# Minibinder design against a bacterial DUF309 domain-containing protein

Target sequence: MREDTEHLEVAYREGLRLFNAGHYWHAHEQWEYCWLRVEGEAATFYKAIIQTAAALVKWQQGNRRGLALNWAKSRQRLLSLPRHYQGLDLVKLRQAMDALDDGASEAPPVLMVVQ

Starting binder: SFDTEKHTPVDDVMLEFLDAKNMKQVDGVVAKVIKAVEANKELTDEEKQYHYDEAATVRAYLAAK

All structures and binding effects described here were computed, and none was measured.

## Around the target's Trp35 and Leu36

The first design changed binder leucine 18 to isoleucine and valine 58 to alanine. Leu18 had packed on the target's Trp35 and Ile50, its backbone hydrogen-bonding to Lys47 and Arg77, while Val58 lay against Trp35 and Leu36. Computed binding went down sharply, so the starting binder remained the baseline. Ile18 touched target Trp35 and Gln51 without the backbone bonds, and Ala58 reached only Leu36. Altered branching and lost bulk probably loosened this hydrophobic patch.

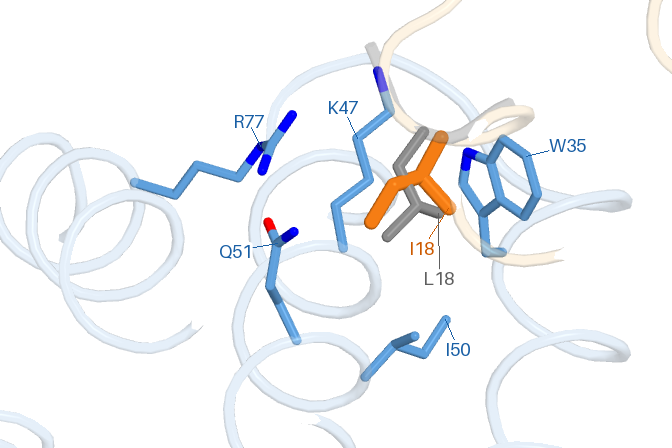
Leucine 18 to isoleucine near target Trp35, Lys47, Ile50 and Arg77, with the old side chain gray, the new one orange and target residues blue. Only one of the repeated predictions is pictured each time, with dashes for its possible hydrogen bonds; the text goes by what most predictions agree on, which may be fewer bonds.

Next came phenylalanine 17 to threonine and tyrosine 61 to valine. Phe17 had grazed target Trp35, and Tyr61 had packed on Leu36 and Arg37, hydrogen-bonding to the latter. Computed binding went down. Val61 kept only target Leu36, and binder Leu15 left target Ala54. Either new side chain may have covered too little surface.

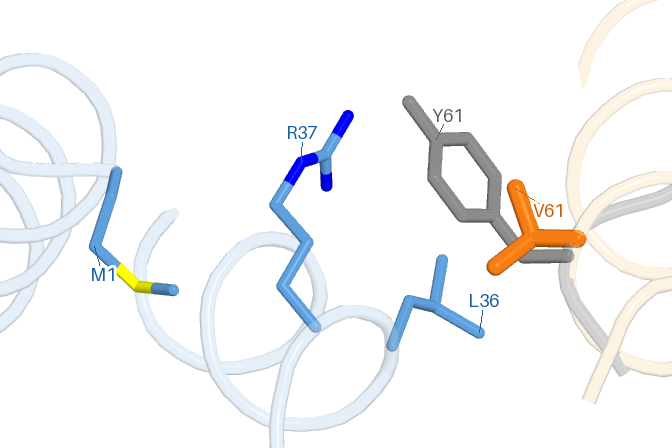
Tyrosine 61 to valine beside target Leu36 and Arg37.

Leucine 18 to valine was paired with lysine 65 to leucine. Leu18 had sat against target Trp35 and Ile50, while Lys65 touched Leu36 and hydrogen-bonded to the backbone of Trp35 and Val38. Computed binding went far down. The binder could not be placed reliably, leaving its contacts unknown, though a second loss with a beta-branched residue at 18 suggested that leucine's shape mattered.

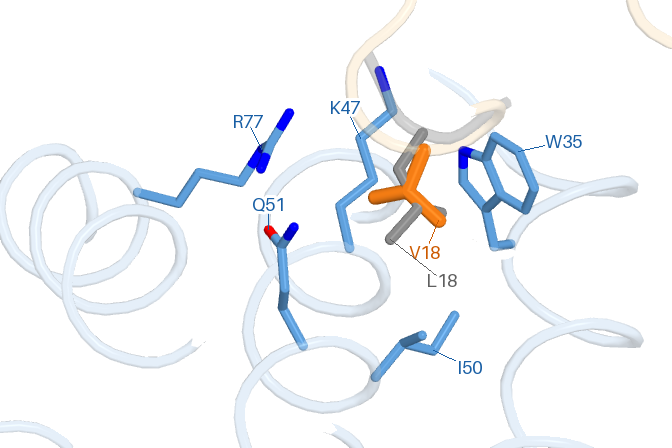
Leucine 18 to valine near target Trp35 and Ile50.

Tyrosine 50 to phenylalanine and lysine 65 to isoleucine altered the residues hydrogen-bonded to target Glu29 and to the backbone of Trp35 and Val38, respectively. Computed binding went down. Neither replacement held a steady contact, probably because neither side chain could donate a hydrogen bond.

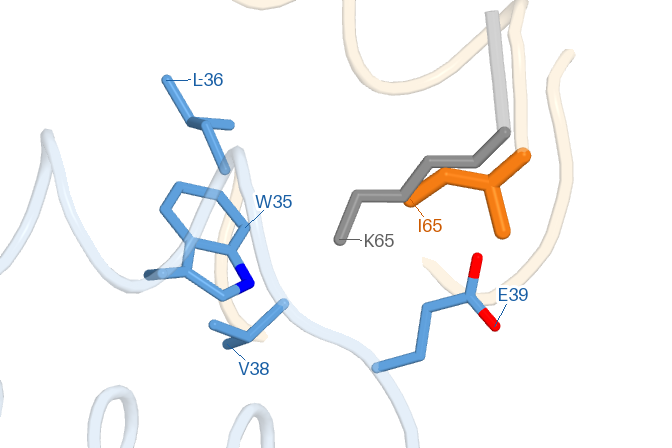
Lysine 65 to isoleucine near target Trp35, Leu36 and Val38.

## The target's Trp25 face and the binder's helices

Aspartate 11 to isoleucine changed a binder residue resting on target Trp25. Computed binding went up, and this design became the baseline. Ile11 packed on the same ring, which likely suited a hydrocarbon better than a carboxylate that is costly to strip of water. Binder Thr8 also gained a hydrogen bond to target Gln61, although His7 left target Val57 and Lys65 lost its bond to target Trp35.

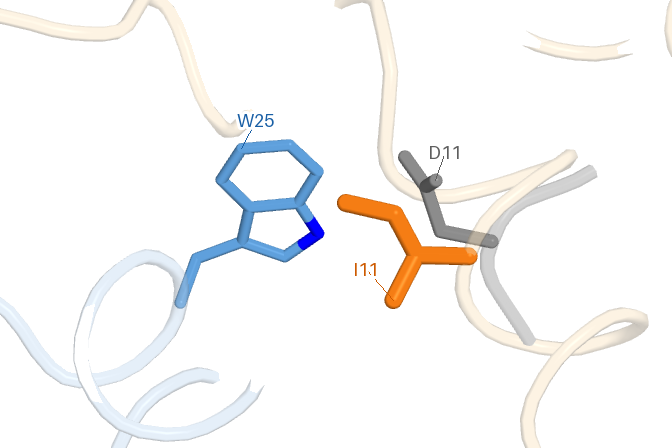
Aspartate 11 to isoleucine against target Trp25.

The following design combined leucine 15 to phenylalanine with leucine 18 to alanine. Leu15 had touched target Ala54, and Leu18 had packed on Trp35 and Ile50. Computed binding went down. Phe15 spread across target Trp25, His28, Ile50, Ala54 and Val57, but Ala18 kept no packing, only a backbone bond to Arg77. The wider contact apparently failed to offset that loss, or the ring itself fitted poorly.

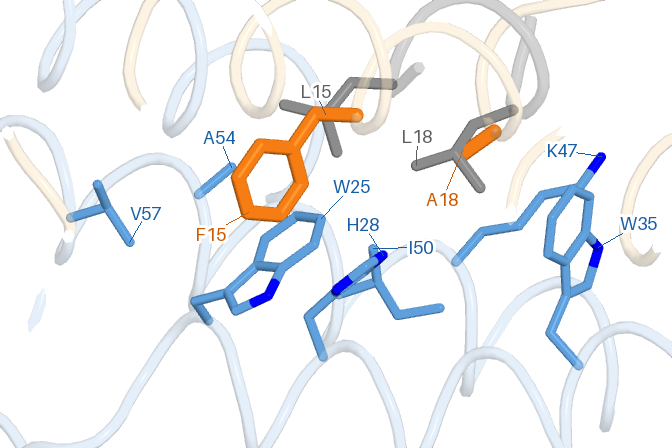
Leucine 15 to phenylalanine and leucine 18 to alanine among target Trp25, Trp35, Ile50 and Ala54.

Glutamate 5 to arginine came with tyrosine 61 to leucine. Glu5 had brushed target Gln61, while Tyr61 engaged Leu36 and Arg37. Computed binding held level, and the baseline stayed. Arg5 packed on target Gln61 and bonded to its backbone, whereas Leu61 retained only Leu36. Either the Arg37 contact was dispensable or gains elsewhere balanced it.

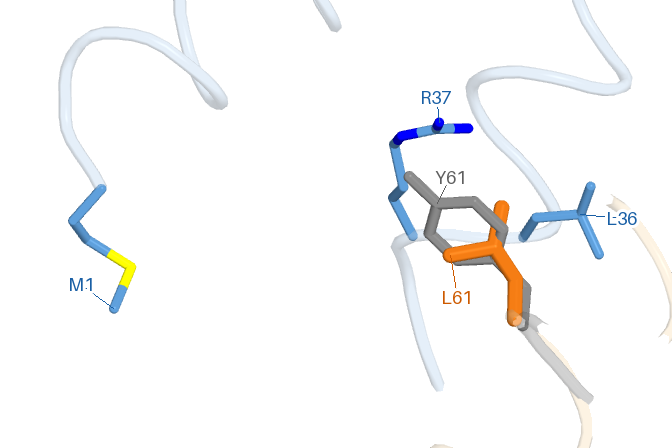
Tyrosine 61 to leucine beside target Leu36 and Arg37.

In helix 3, one design changed histidine 51 to tryptophan and glutamate 54 to arginine. His51 had lacked a stable partner, and Glu54 had sat near the like charge of target Glu32. Computed binding went up, and both changes entered the baseline. Trp51 packed on target Trp25, while Arg54 formed salt bridges with Glu29 and Glu32. Added aromatic packing and relief of charge repulsion were both plausible causes.

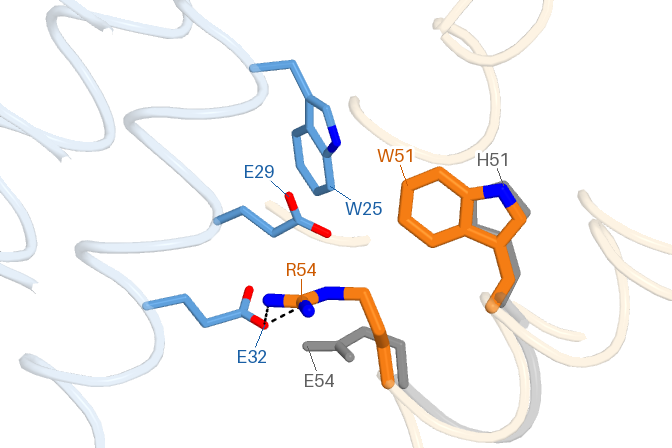
Glutamate 54 to arginine and histidine 51 to tryptophan facing target Trp25, Glu29 and Glu32.

Arginine 54 to histidine and tyrosine 61 to phenylalanine then probed those salt bridges and the hydrogen bond to target Arg37. Computed binding was essentially unchanged, so neither was kept. His54 hydrogen-bonded to target Glu32, and Phe61 still packed on Leu36 and Arg37. Avoiding a negative charge at 54 may have mattered more than supplying a positive one.

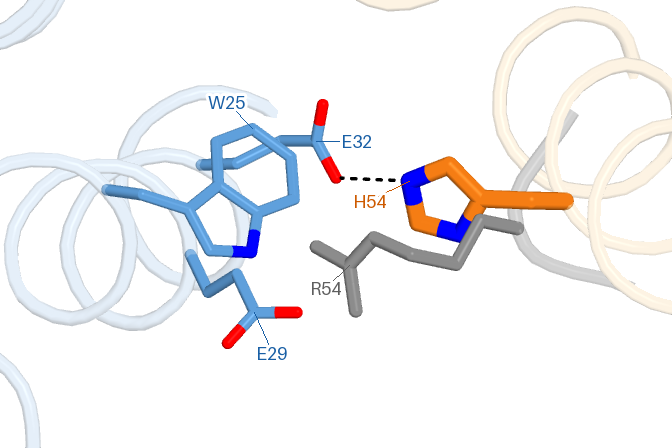
Arginine 54 to histidine near target Glu29 and Glu32.

Glutamate 5 to arginine was also tried alone, at a position that had only skimmed target Gln61. Computed binding stayed about the same, as did the baseline. Arg5 made equally little contact, suggesting that charge counted for little here.

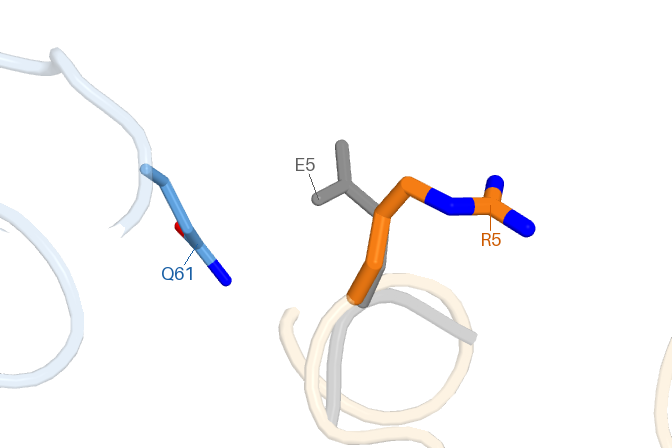
Glutamate 5 to arginine near target Gln61.

Another design changed arginine 54 to tyrosine and valine 58 to phenylalanine. Arg54 had paired with target Glu29 and Glu32, and Val58 had packed on Glu32, Trp35 and Leu36. Computed binding went down. Tyr54 hydrogen-bonded to target Glu32, Phe58 kept valine's partners, and binder Tyr50 stopped packing on target Trp25. Since histidine had been tolerated without salt bridges, crowding by the larger rings was a possible cause.

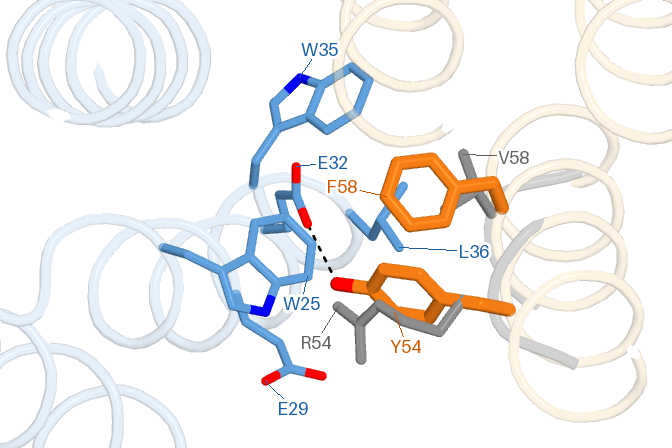
Valine 58 to phenylalanine and arginine 54 to tyrosine near target Glu29, Glu32, Trp35 and Leu36.

## The binder's N-terminus and helix 1

Phenylalanine 2 to isoleucine replaced a ring lying on target Trp25 and His26. Computed binding held steady, and Phe2 was retained. Ile2 touched only target Trp25, so the His26 contact seemed to contribute little.

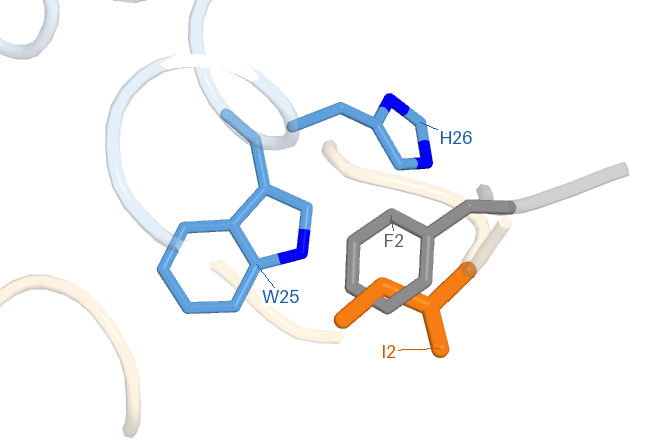
Phenylalanine 2 to isoleucine beside target Trp25 and His26.

Threonine 8 to serine was combined with methionine 14 to histidine. Thr8 had hydrogen-bonded to target Gln61, while Met14 had scarcely reached Glu32. Computed binding went up, making this the new baseline. Ser8 bonded to target Lys58 and His14 to Glu32, while binder Thr4 and Glu5 engaged target Gln61. This richer polar network probably helped, though neither change could be credited alone.

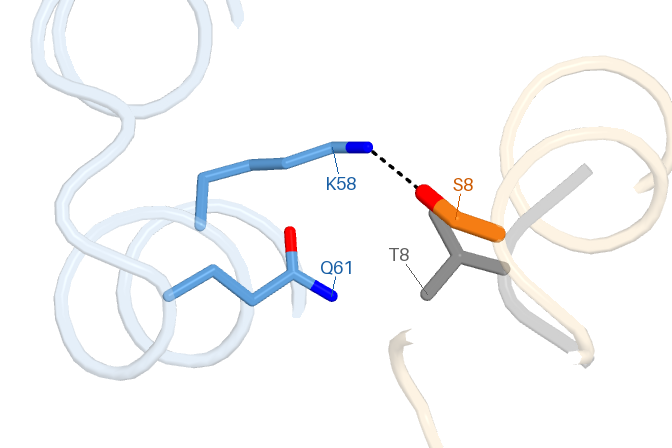
Threonine 8 to serine near target Lys58 and Gln61.

The next design carried glutamate 5 to lysine and leucine 15 to tyrosine. Glu5 had packed on target Gln61, and Leu15 on Trp25 and Ala54. Computed binding went down. Lys5 made only faint contact with target Gln61, and binder Thr4 lost a hydrogen bond there. Tyr15 added target His28 and Ile50, but as with phenylalanine, the ring may have been too bulky.

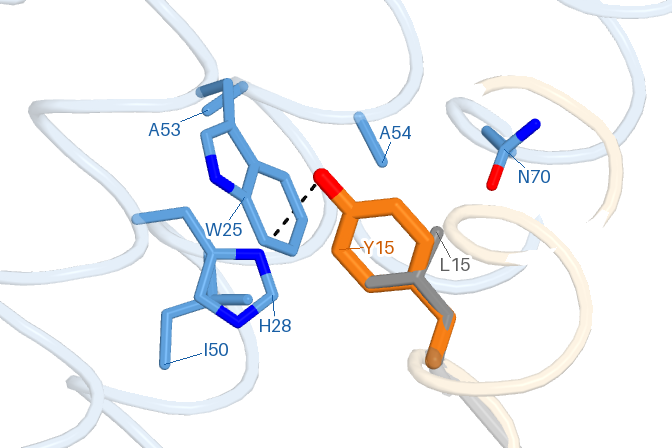
Leucine 15 to tyrosine among target Trp25, His28, Ile50 and Ala54.

Glutamate 5 to aspartate shortened the side chain resting on target Gln61. Computed binding barely moved, and the change was not adopted. Asp5 and binder Ser8 both hydrogen-bonded to target Gln61, perhaps gaining little over bonds to water.

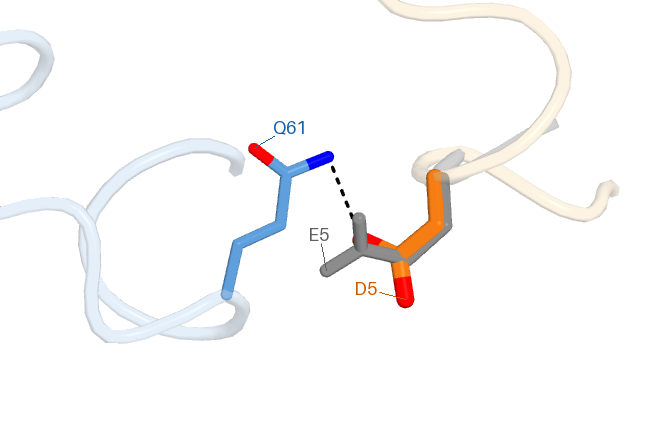
Glutamate 5 to aspartate beside target Gln61.

Serine 1 to valine altered a residue in glancing contact with target His23. Computed binding showed no clear change, leaving the baseline in place. Val1 found no lasting partner, as might be expected of a loose chain end.

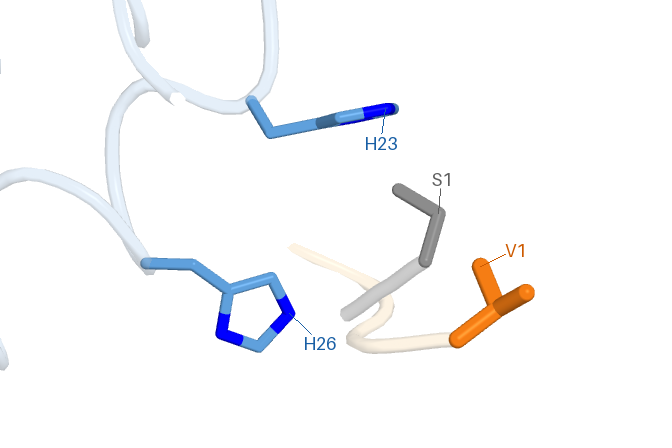
Serine 1 to valine near target His23 and His26.

Isoleucine 11 to methionine accompanied leucine 15 to isoleucine. Both old residues had packed on target Trp25, and Leu15 also on Ala54. Computed binding remained level, and neither was carried forward. Met11 reached target Trp25 and Val57, while Ile15 kept only Ala54. This face appeared to accept varied medium-sized hydrophobic side chains.

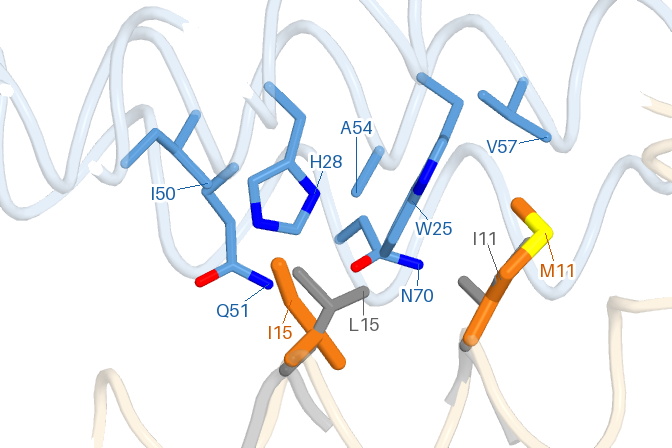
Leucine 15 to isoleucine and isoleucine 11 to methionine near target Trp25, Ala54 and Val57.

## The binder's ends and the target's Trp35 patch

Phenylalanine 2 to valine was tested with lysine 65 to arginine. Phe2 had covered target Trp25 and His26, and Lys65 had bonded to the backbone of Leu36 and Val38. Computed binding went down. Val2 kept both partners and added a backbone bond to target His26, Arg65 bonded to the backbone of Trp35 and Val38, and binder Leu18 stopped packing on target Lys47. These small shifts did not clearly explain the drop.

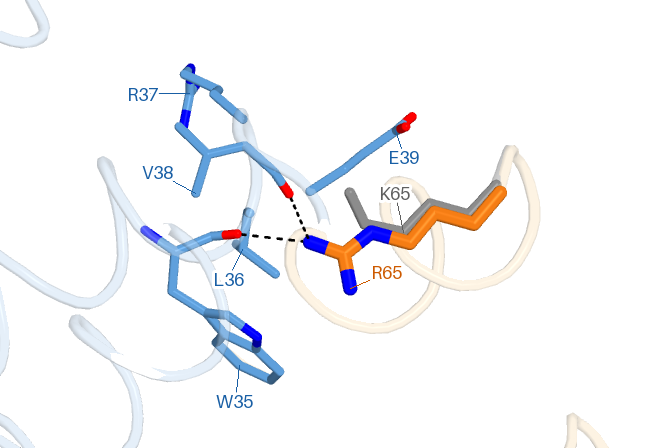
Lysine 65 to arginine near target Trp35, Leu36 and Val38.

Phenylalanine 17 to serine and leucine 62 to threonine changed two residues packed on target Trp35, with Leu62 also on Leu36. Computed binding went down. Ser17 and Thr62 hardly reached the target, and binder Val58 lost target Glu32 and Leu36. Small polar side chains probably left the hydrophobic patch poorly covered.

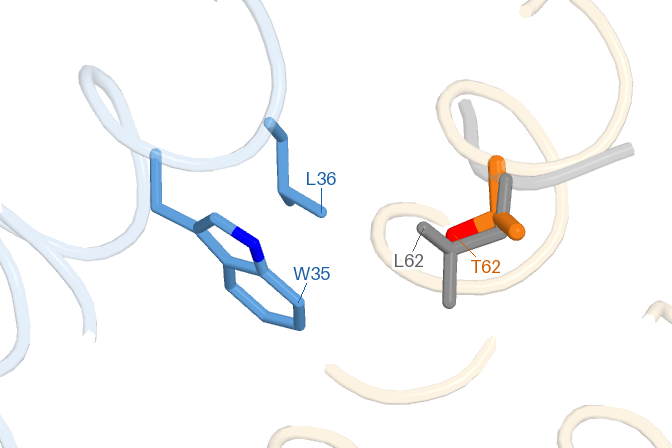
Leucine 62 to threonine beside target Trp35 and Leu36.

## What the predictions favor

The best design combined aspartate 11 to isoleucine, histidine 51 to tryptophan, glutamate 54 to arginine, threonine 8 to serine and methionine 14 to histidine. Its computed binding went far up from the start, with a confidently predicted interface.

Final binder: SFDTEKHSPVIDVHLEFLDAKNMKQVDGVVAKVIKAVEANKELTDEEKQYWYDRAATVRAYLAAK

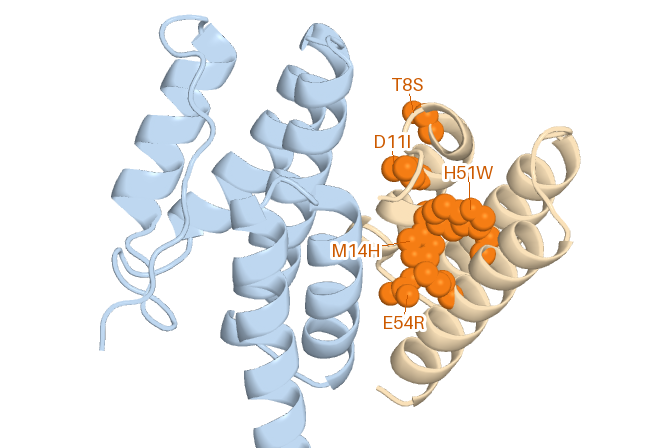
The final complex, with the target pale blue, the binder pale orange and side chains that differ from the start as orange spheres.

The predictions favored covering two hydrophobic patches, although most evidence came from paired changes. Target Trp35 and Leu36 were served by binder Phe17, Leu18, Val58 and Leu62, with an aromatic residue or leucine at 61. Target Trp25 suited isoleucine or methionine at binder position 11, a medium aliphatic residue at 15 and tryptophan at 51.

Around these patches, the favored binder offered hydrogen-bond donors to target Glu29 and Glu32: Tyr50, His14, and arginine or histidine at 54. Binder Lys65 bonded to the target backbone near Val38, and Thr4 and Ser8 to target Gln61 and Lys58. Binder Asp12 paired with target Lys58, and Asp19 with Lys73 and Arg77, though neither aspartate was varied. Binder positions 1 and 5 offered little predicted gain.

The predictions argued against acidic residues at binder positions 11 and 54, aromatic rings at 15, and small polar residues at 17 and 62. Every design that replaced binder Leu18, Val58 or Lys65 also lowered computed binding, so keeping those residues was the favored course.